# Substitutions in a minibinder against a carbon storage regulator

The target was a carbon storage regulator from Eubacteriales.

Target sequence: MQIKSGEYITIGENVVIQVFQRSGSQFRLAIQAPRELPIMRGEVRERDGSPRPESVGEFFDRQEARKRAKHVRRLAAQRKAAATRADAVQQLRTILDELESLPEVQQAARAQLKRLELAETSMGQGGAAPDGTESKRNHHPQHHHQSAALSHTCTGDAV

Starting binder sequence: SLRRRRRRIRRRLKRILMKLYRLDRSPEVRALVEAIEEAERNGSEEETIRVMLFALIRILQINQ

Modelled complex:
């Protein structure tokens, strides 16, 4: 049974319950009932030693089962995502191998190497600065493939 | 035949990127997938795409 805020239900002819939502998790009830029927919050009853009604216990048991099932589904989704990532990495590596075999990519690499060789020859004067500018890891395309690699490495460090 | 190879590579790449975008909840992965797709729409050079794919692989391995 579902009702909107401000709507009411009846129990027989003599009991009326009207429900108002005060906030997302807080509700106010207006209860009209004969004086012979005491009205009490479940917390107060349980504090006085009355046992929790069976239907209330069953509701909370179902809620715990739903939470557990949601957790299990969450774990299964994580495993599926991990499998998807592993498969994608494998396929992306294959694509990278095919891209590296393309003449356009090889031409760009050769052109970059030739520019570096010409820069070294111009600095052939460059024999005059034969030191750390030659740092061998960096004979340096000075542009994109190094920059991107360093970027993503720094991202990995960010934690 | 060279044009055919390029088309085949790009089709496979598009399939993988779409799969990752739908199935991976990581904002970093989704952002990089979007950037790669934009670079392809803009006609970026194959070298640029290759560098972005290395970055994508790295992020996927870190987020595993």
């Amino acid at each position: 049974m579902q009702i909107k805020s401000g709507e009411y239900i009846t129990i027989g002819e003599n009991v009326v319950i009207q429900v108002f939502q005060r906030s997302g998790s807080q509700f106010r009830l207006a209860i009209q009932a004969p004086r012979e029927l005491p009205i009490m919050r479940g917390e107060v009853r349980e504090r006085d030693g009355s046992p929790r009604p069976e239907s209330v216990g069953e509701f909370f048991d179902r809620q715990e089962a739903r939470k557990r099932a949601k957790h299990v589904r969450r774990l299964a989704a994580q495993r599926k995502a991990a499998a998807t990532r592993a498969d994608a990495v494998q396929q992306l590596r294959t694509i990278l191998d095919e891209l590296e075999s393309l003449p356009e990519v090889q031409q760009a690499a050769r052109a970059q190497l030739k520019r570096l060789e010409l820069a070294e020859t111009s600095m052939g004067q460059g024999g005059a600065a034969p030191d750390g500018t030659e740092s061998k890891r960096n004979h340096h395309p000075q542009h994109h493939h190094q920059s991107a690699a360093l970027s993503h490495t720094c991202t990995g460090d960010a934690v | 035949s060279l044009r055919r190879r390029r088309r085949r590579i790009r089709r496979r790449l598009k399939r993988i990127l779409m799969k990752l975008y739908r199935l991976d909840r990581s904002p970093e992965v989704r952002a990089l997938v979007e950037a790669i797709e934009e670079a392809e729409r803009n006609g970026s050079e194959e070298e640029t795409i290759r560098v972005m794919l290395f970055a994508l692989i790295r992020i996927l391995q870190i987020n595993q």

All structures and binding effects reported here were predicted by computation, not measured in a laboratory.

## Trial 1

Binder Phe54 was changed to Val, Leu56 to Phe and Leu60 to Phe. In the starting design, these helix 3 residues packed against target Leu96, Leu92, and Arg85 and Val89, respectively.

Predicted binding was essentially unchanged, and the starting design remained the running best. In a shifted pose, Val54 grazed target Val105, Phe56 stayed against Leu92, and Phe60 met Val89, Gln112 and Leu116. The new hydrophobic contacts may simply have offset those lost.

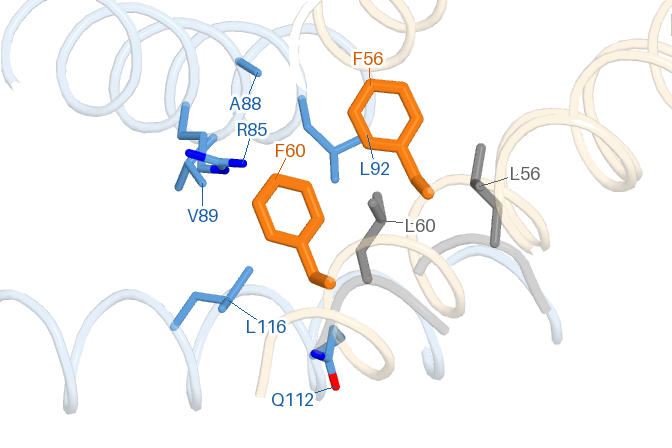
Leu56 to Phe and Leu60 to Phe near target Val89, Leu92, Gln112 and Leu116, with old side chains gray, new ones orange and target residues blue. Each close-up shows one of several predicted models, with close polar atoms joined by dashes; the text counts only contacts that most of the models share.

## Trial 2

Binder Asp24 became Asn, Leu53 became Phe and Phe54 became Asp. Asp24, in a loop, had formed a salt bridge with target Arg85, while the other two lay against target Leu96.

The variant was expected to be a far weaker binder and was discarded. It had no reliable pose. Placing a carboxylate beside a leucine was plausibly costly, although the removed salt bridge or the bulkier Phe53 could also have contributed.

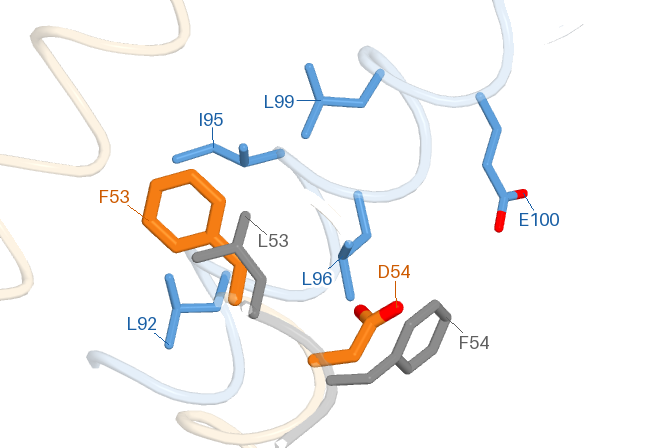
Leu53 to Phe and Phe54 to Asp, overlaid on the earlier pose near target Leu92, Leu96 and Leu99.

## Trial 3

Binder Asn63, at the end of helix 3, was replaced by His. It had made a backbone hydrogen bond with target Arg85.

The substitution left predicted binding about the same and was not kept. The pose shifted, but His63 made the same backbone bond, an interaction that need not depend on the side chain.

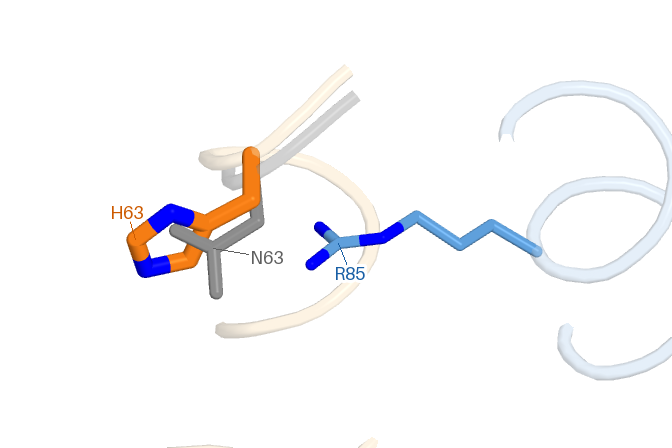
Asn63 to His beside target Arg85.

## Trial 4

The binder substitutions were Arg6 to Ile, Glu47 to Tyr and Leu56 to Phe. Arg6, in helix 1, had formed a salt bridge with target Glu104. In helix 3, Glu47 had brushed target Val105 and Leu56 had contacted Leu92.

No clear change in binding was predicted, so the running best stood. The binder adopted a different pose, with Ile6 just reaching target Leu102 and Tyr47 making no lasting contact. Phe56 spread across target Leu92, Ile95, Leu96 and Leu99, but this broader coverage brought no net benefit.

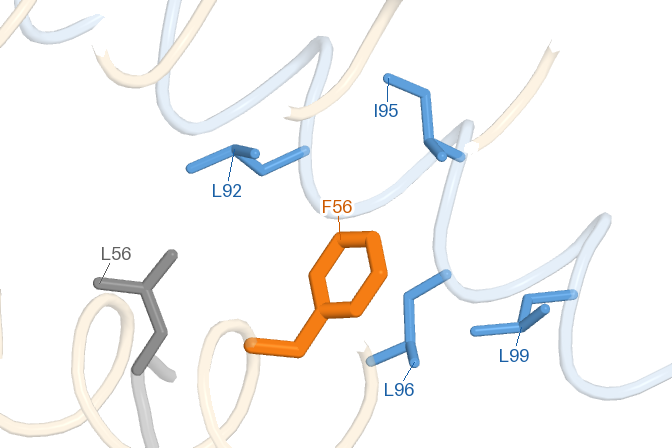
Leu56 to Phe among target Leu92, Ile95, Leu96 and Leu99.

## Trial 5

Binder Arg6, the salt-bridge partner of target Glu104, was changed to Leu.

The variant was expected to bind about as well as the running best and did not replace it. Leu6 settled against target Leu102, and binder Leu2 moved there from target Pro103. Nonpolar contact with this loop apparently compensated for the salt bridge.

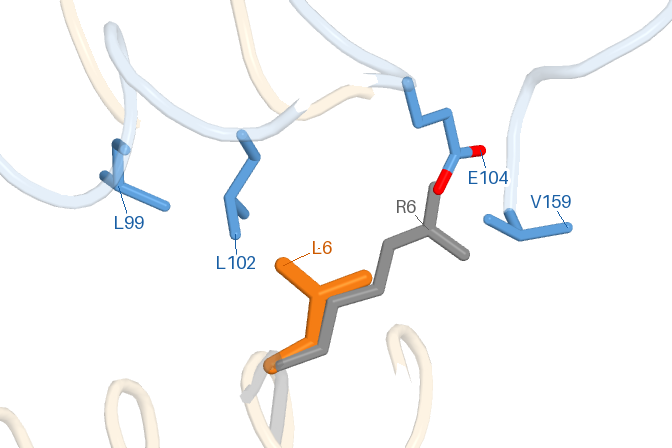
Arg6 to Leu near target Leu99, Leu102 and Glu104.

## Trial 6

This trial combined binder Arg6 to His, Leu20 to Ala and Ile57 to Phe. Arg6 had paired with target Glu104, Leu20 in helix 1 had covered Ala88, and Ile57 in helix 3 had rested on Leu92 and Arg93.

Together they were predicted to impair binding severely and were dropped. No dependable pose emerged. Since Arg6 had proved replaceable, a gap left by Ala20 or crowding by Phe57 seemed likelier causes, though neither was tested alone.

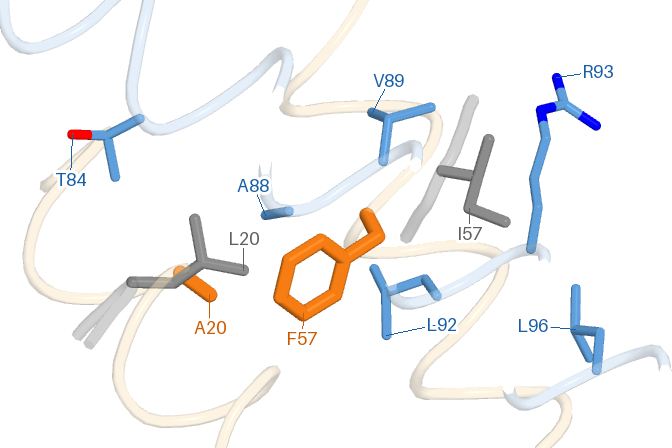
Leu20 to Ala and Ile57 to Phe, overlaid on the earlier pose near target Ala88, Leu92 and Arg93.

## Trial 7

Binder Arg5, in helix 1, was replaced by Met. It had hydrogen-bonded to target Ser101 and leaned on Leu102.

The predicted effect on binding was negligible, and Arg5 was retained. Met5 made only glancing contact with target Leu102, suggesting that the original interactions at this edge contributed little.

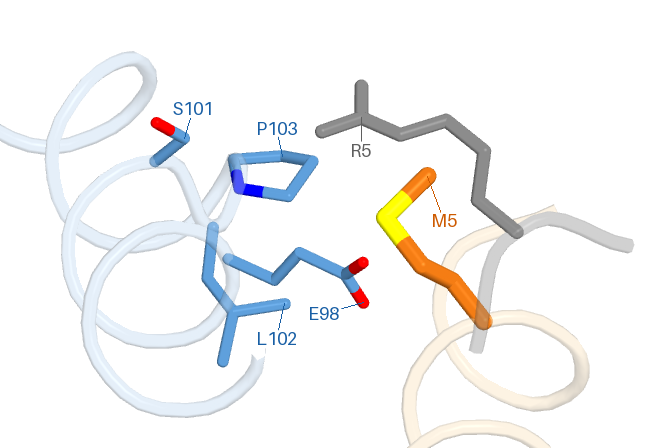
Arg5 to Met near target Ser101 and Leu102.

## Trial 8

Binder Leu13, which packed against target Ile95 from the middle of helix 1, was changed to Phe.

This variant was expected to be a weaker binder and was set aside. Its pose was uncertain, so the reason could only be inferred: a rigid aromatic ring may suit the space beside target Ile95 less well than leucine.

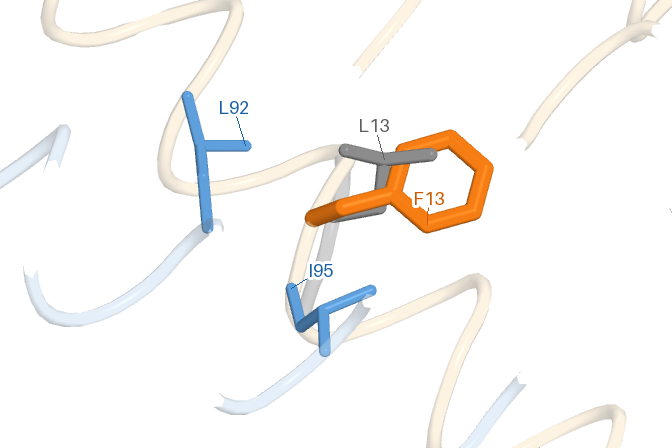
Leu13 to Phe, overlaid on the earlier pose near target Leu92 and Ile95.

## Trial 9

Binder Arg3 became Gln, Leu56 became Ile and Asn63 became His. Arg3, in helix 1, had no stable target contact. Leu56 had touched target Leu92, and Asn63 had made its backbone bond with Arg85.

The combination was predicted to improve binding greatly and became the running best. Gln3 stayed out of the interface, Ile56 kept target Leu92, and His63 both hydrogen-bonded to and packed against Arg85. The pose shifted, bringing binder Leu20 onto target Arg85 and binder Leu23 onto Ala81, while the salt bridge to Glu104 disappeared. Because His63 alone had been neutral, the gain probably required a companion substitution, perhaps β-branched Ile56 altering how helix 3 was seated.

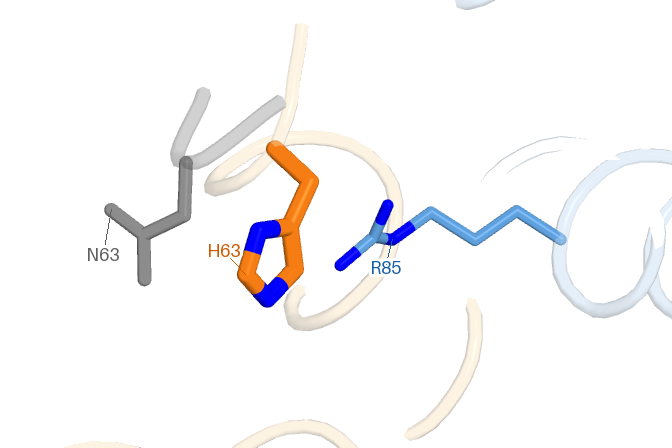
Asn63 to His next to target Arg85.

## Trial 10

In the new running best, binder His63 was returned to Asn. The histidine had packed against target Arg85 and hydrogen-bonded to it.

The reversal was predicted to impair binding, so His63 stayed. Asn63 scarcely reached target Arg85, and the pose shifted, with binder Leu20 and Leu23 losing their newly acquired contacts. This isolated a contribution from His63 in the presence of Gln3 and Ile56, probably because its ring offers a flat packing surface as well as a hydrogen bond.

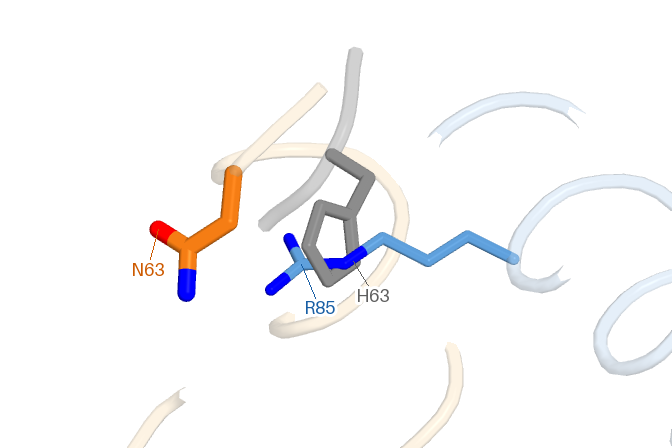
His63 to Asn beside target Arg85.

## Trial 11

Binder Arg12 was changed to Glu, Leu13 to Lys and Leu60 to Phe. The first two, in helix 1, had contacted target Ile95, and Arg12 had also formed a salt bridge with Glu98. Leu60 had lain against target Arg85 and Leu116.

A much weaker binder was predicted, and none of the substitutions was kept. In a different pose, Glu12 and Lys13 had no persistent contacts and Phe60 only skimmed target Leu116. Repulsion from target Glu98 and the cost of burying lysine against Ile95 were both plausible causes.

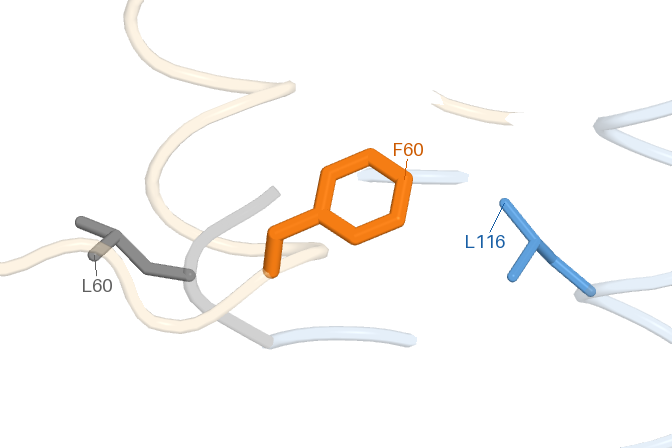
Leu60 to Phe near target Leu116.

## Trial 12

The binder received Leu13 to Phe, Glu46 to Trp and Leu60 to Met. Leu13 had touched target Ile95, Glu46 in helix 3 had touched Leu102, and Leu60 had touched Arg85 and Leu116.

These substitutions were predicted to impair binding sharply and were rejected. Phe13 still met target Ile95, and Trp46 reached Leu99, Leu102 and Glu104. Met60 contacted target Arg85 and Val89, with a backbone hydrogen bond to the former, but left Leu116. The larger side chains may have displaced the binder, since its Leu20 and Leu23 lost target Arg85 and Ala81, respectively.

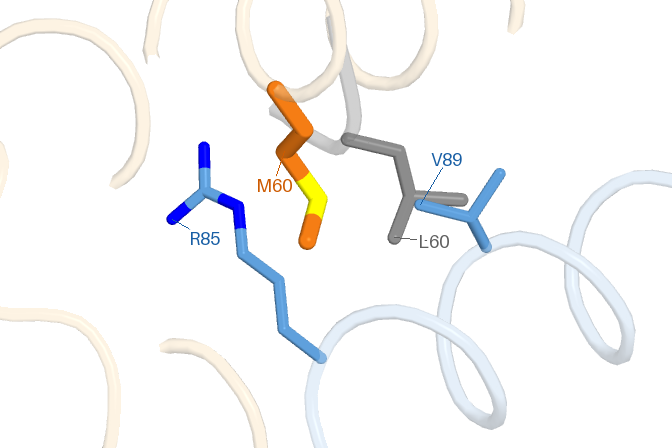
Leu60 to Met near target Arg85 and Val89.

## Trial 13

Binder Arg12 became Gln, Ile49 became Met and Phe54 became Ile. Arg12 had engaged target Ile95 and Glu98. In helix 3, Ile49 had contacted target Leu99 and Leu102, and Phe54 had covered Ala108, Ala109 and Gln112.

The variant was expected to be a weaker binder and was not carried forward. Gln12 only brushed target Ile95, Met49 kept just Leu99, and Ile54 had no stable contact. Binder Arg8 took over the salt bridge with target Glu98, so reduced packing was the likelier explanation.

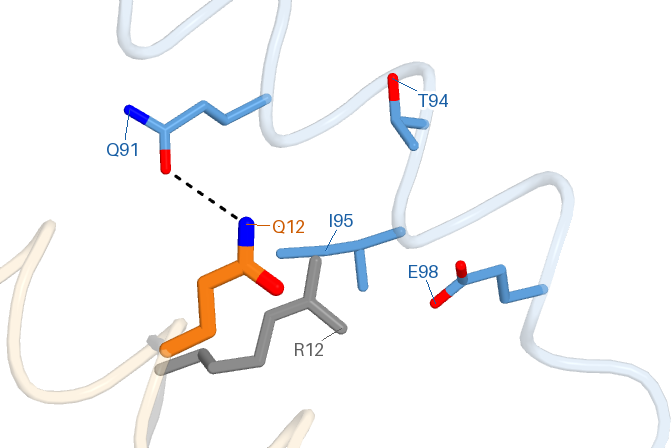
Arg12 to Gln near target Ile95 and Glu98.

## Trial 14

Binder Ile9 was replaced by Leu, Leu53 by Asn and Leu60 by Gln. Ile9, in helix 1, had rested on target Glu98 and Leu99, Leu53 on Leu96, and Leu60 on Arg85 and Leu116.

The set was predicted to impair binding, leaving the running best in place. The pose shifted, and Leu9 preserved its predecessor's contacts. Asn53 only grazed target Leu96 and Leu99, as Gln60 did Arg93 and Leu96. The polar amides were probably poor replacements for leucine on this largely hydrophobic face.

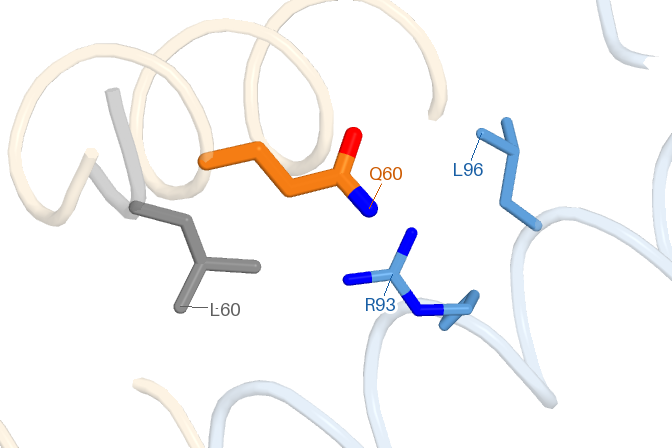
Leu60 to Gln near target Arg93 and Leu96.

## Trial 15

Binder Arg6 was changed to Leu, this time alongside Gln3, Ile56 and His63. Here the arginine had hydrogen-bonded to the backbone of target Ser101 and packed against Leu102.

The substitution was predicted to improve binding, and the variant became the running best. Leu6 only lightly touched target Leu99, Ser101 and Leu102, and binder Leu2 lost its contact with Ser101, so the contacts did not explain the gain. The same substitution had been neutral in trial 5, where it removed a salt bridge that was already absent here.

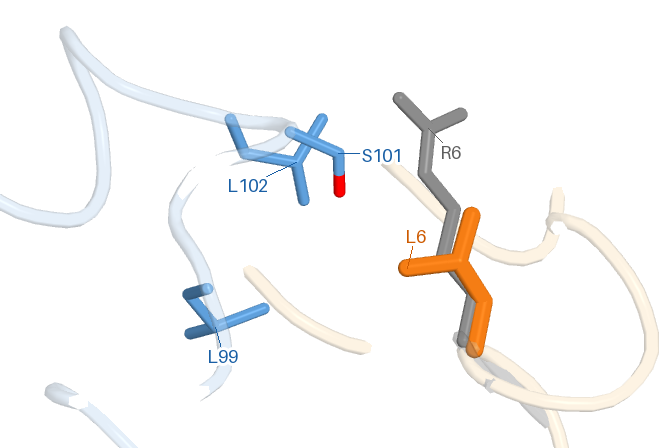
Arg6 to Leu near target Leu99, Ser101 and Leu102.

## Trial 16

Binder Ile9 became Gln, Arg50 became Leu and Leu60 became Lys. Ile9 had contacted target Glu98 and Leu99, Arg50 in helix 3 had contacted Val105, and Leu60 had contacted Arg85 and Leu116.

The resulting design was expected to be a far weaker binder and was discarded. In a shifted pose, Gln9 kept both contacts and added a hydrogen bond to target Glu98, while Leu50 met Gln112. Lys60 made no lasting contact, perhaps because its charge was ill suited to target Arg85 and Leu116. Binder Leu13, Glu46 and Ile49 also lost packing contacts.

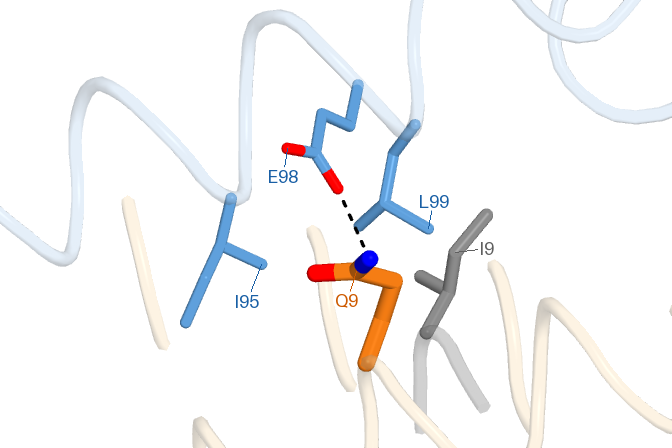
Ile9 to Gln near target Ile95, Glu98 and Leu99.

## Trial 17

Binder Tyr21 in helix 1 was changed to His, Ile36 in helix 2 to Ala, and Gly43 in a loop to Ala. None had been in sustained contact with the target.

Predicted binding hardly changed, and the substitutions were not adopted. The new residues also stayed clear of the target, which probably accounted for the tolerance.

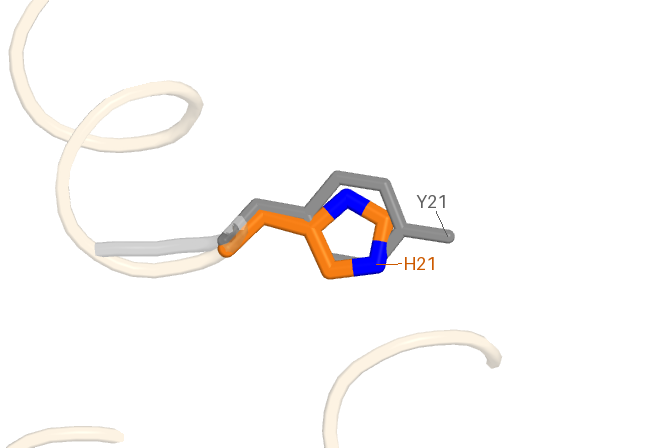
Tyr21 to His, with no target residue close enough to be drawn.

## Trial 18

Binder His63, which hydrogen-bonded to and lay against target Arg85, was replaced by Val.

Valine was predicted to impair binding and was not kept. It contacted target Val89 instead, and the pose shifted, pulling binder Leu13, Glu46 and Ile49 away from target Ile95, Leu102 and Leu99, respectively. As with asparagine, losing the ring's hold on target Arg85 probably unseated the binder.

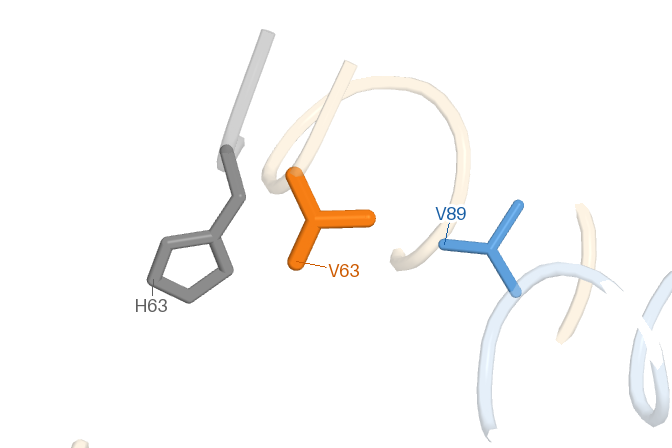
His63 to Val near target Val89.

## Final design

The best design overall came from trial 15 and carried Arg3 to Gln, Arg6 to Leu, Leu56 to Ile and Asn63 to His. Its interface was modelled with confidence, and it was expected to be a far stronger binder than the starting design.

Final binder sequence: SLQRRLRRIRRRLKRILMKLYRLDRSPEVRALVEAIEEAERNGSEEETIRVMLFAIIRILQIHQ

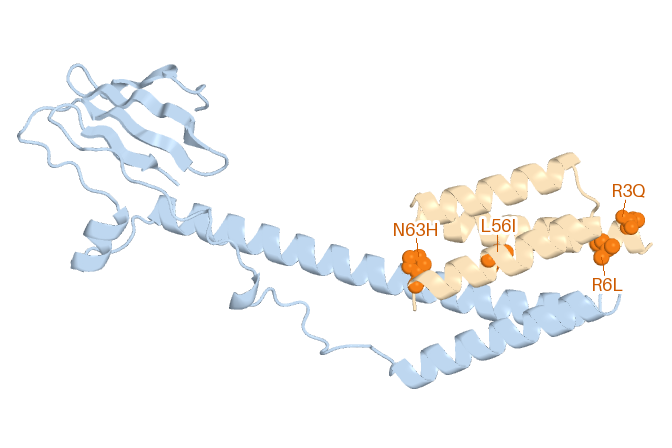
The final complex, with the target pale blue, the binder pale orange and side chains that differ from the start as orange spheres.

## What the predictions favored

The predictions favored a largely hydrophobic face, formed by binder helices 1 and 3, against the target's helices. In helix 1, aliphatic Ile9, Leu13, Ile16, Leu20 and Leu23 followed the target from Leu99 to Ala81, while positively charged Arg12 paired with target Glu98. In helix 3, Ile49, Leu53, Ile56, Ile57 and Leu60 covered target Leu92, Leu96, Leu99, Ala109 and Leu116, and aromatic Phe54 lay over Ala108 and Ala109. Binder Gln61 and Gln64 added hydrogen bonds to target Gln112 and the backbone of Leu116.

Single substitutions gave the firmest guidance. With Gln3 and Ile56 present, the binder was predicted to do better with His63 against target Arg85 than with Asn or Val, and with Leu6 than with Arg. In the starting design, Leu13 was preferred to Phe.

The predictions argued against polar or charged residues at binder positions 13, 53, 54 and 60, and against reversing the charge at 12 or shrinking 20, although each was tested only in combination. Extra aromatic bulk brought no predicted gain, even where it widened contact. The favored design instead paired close aliphatic packing with a histidine at target Arg85.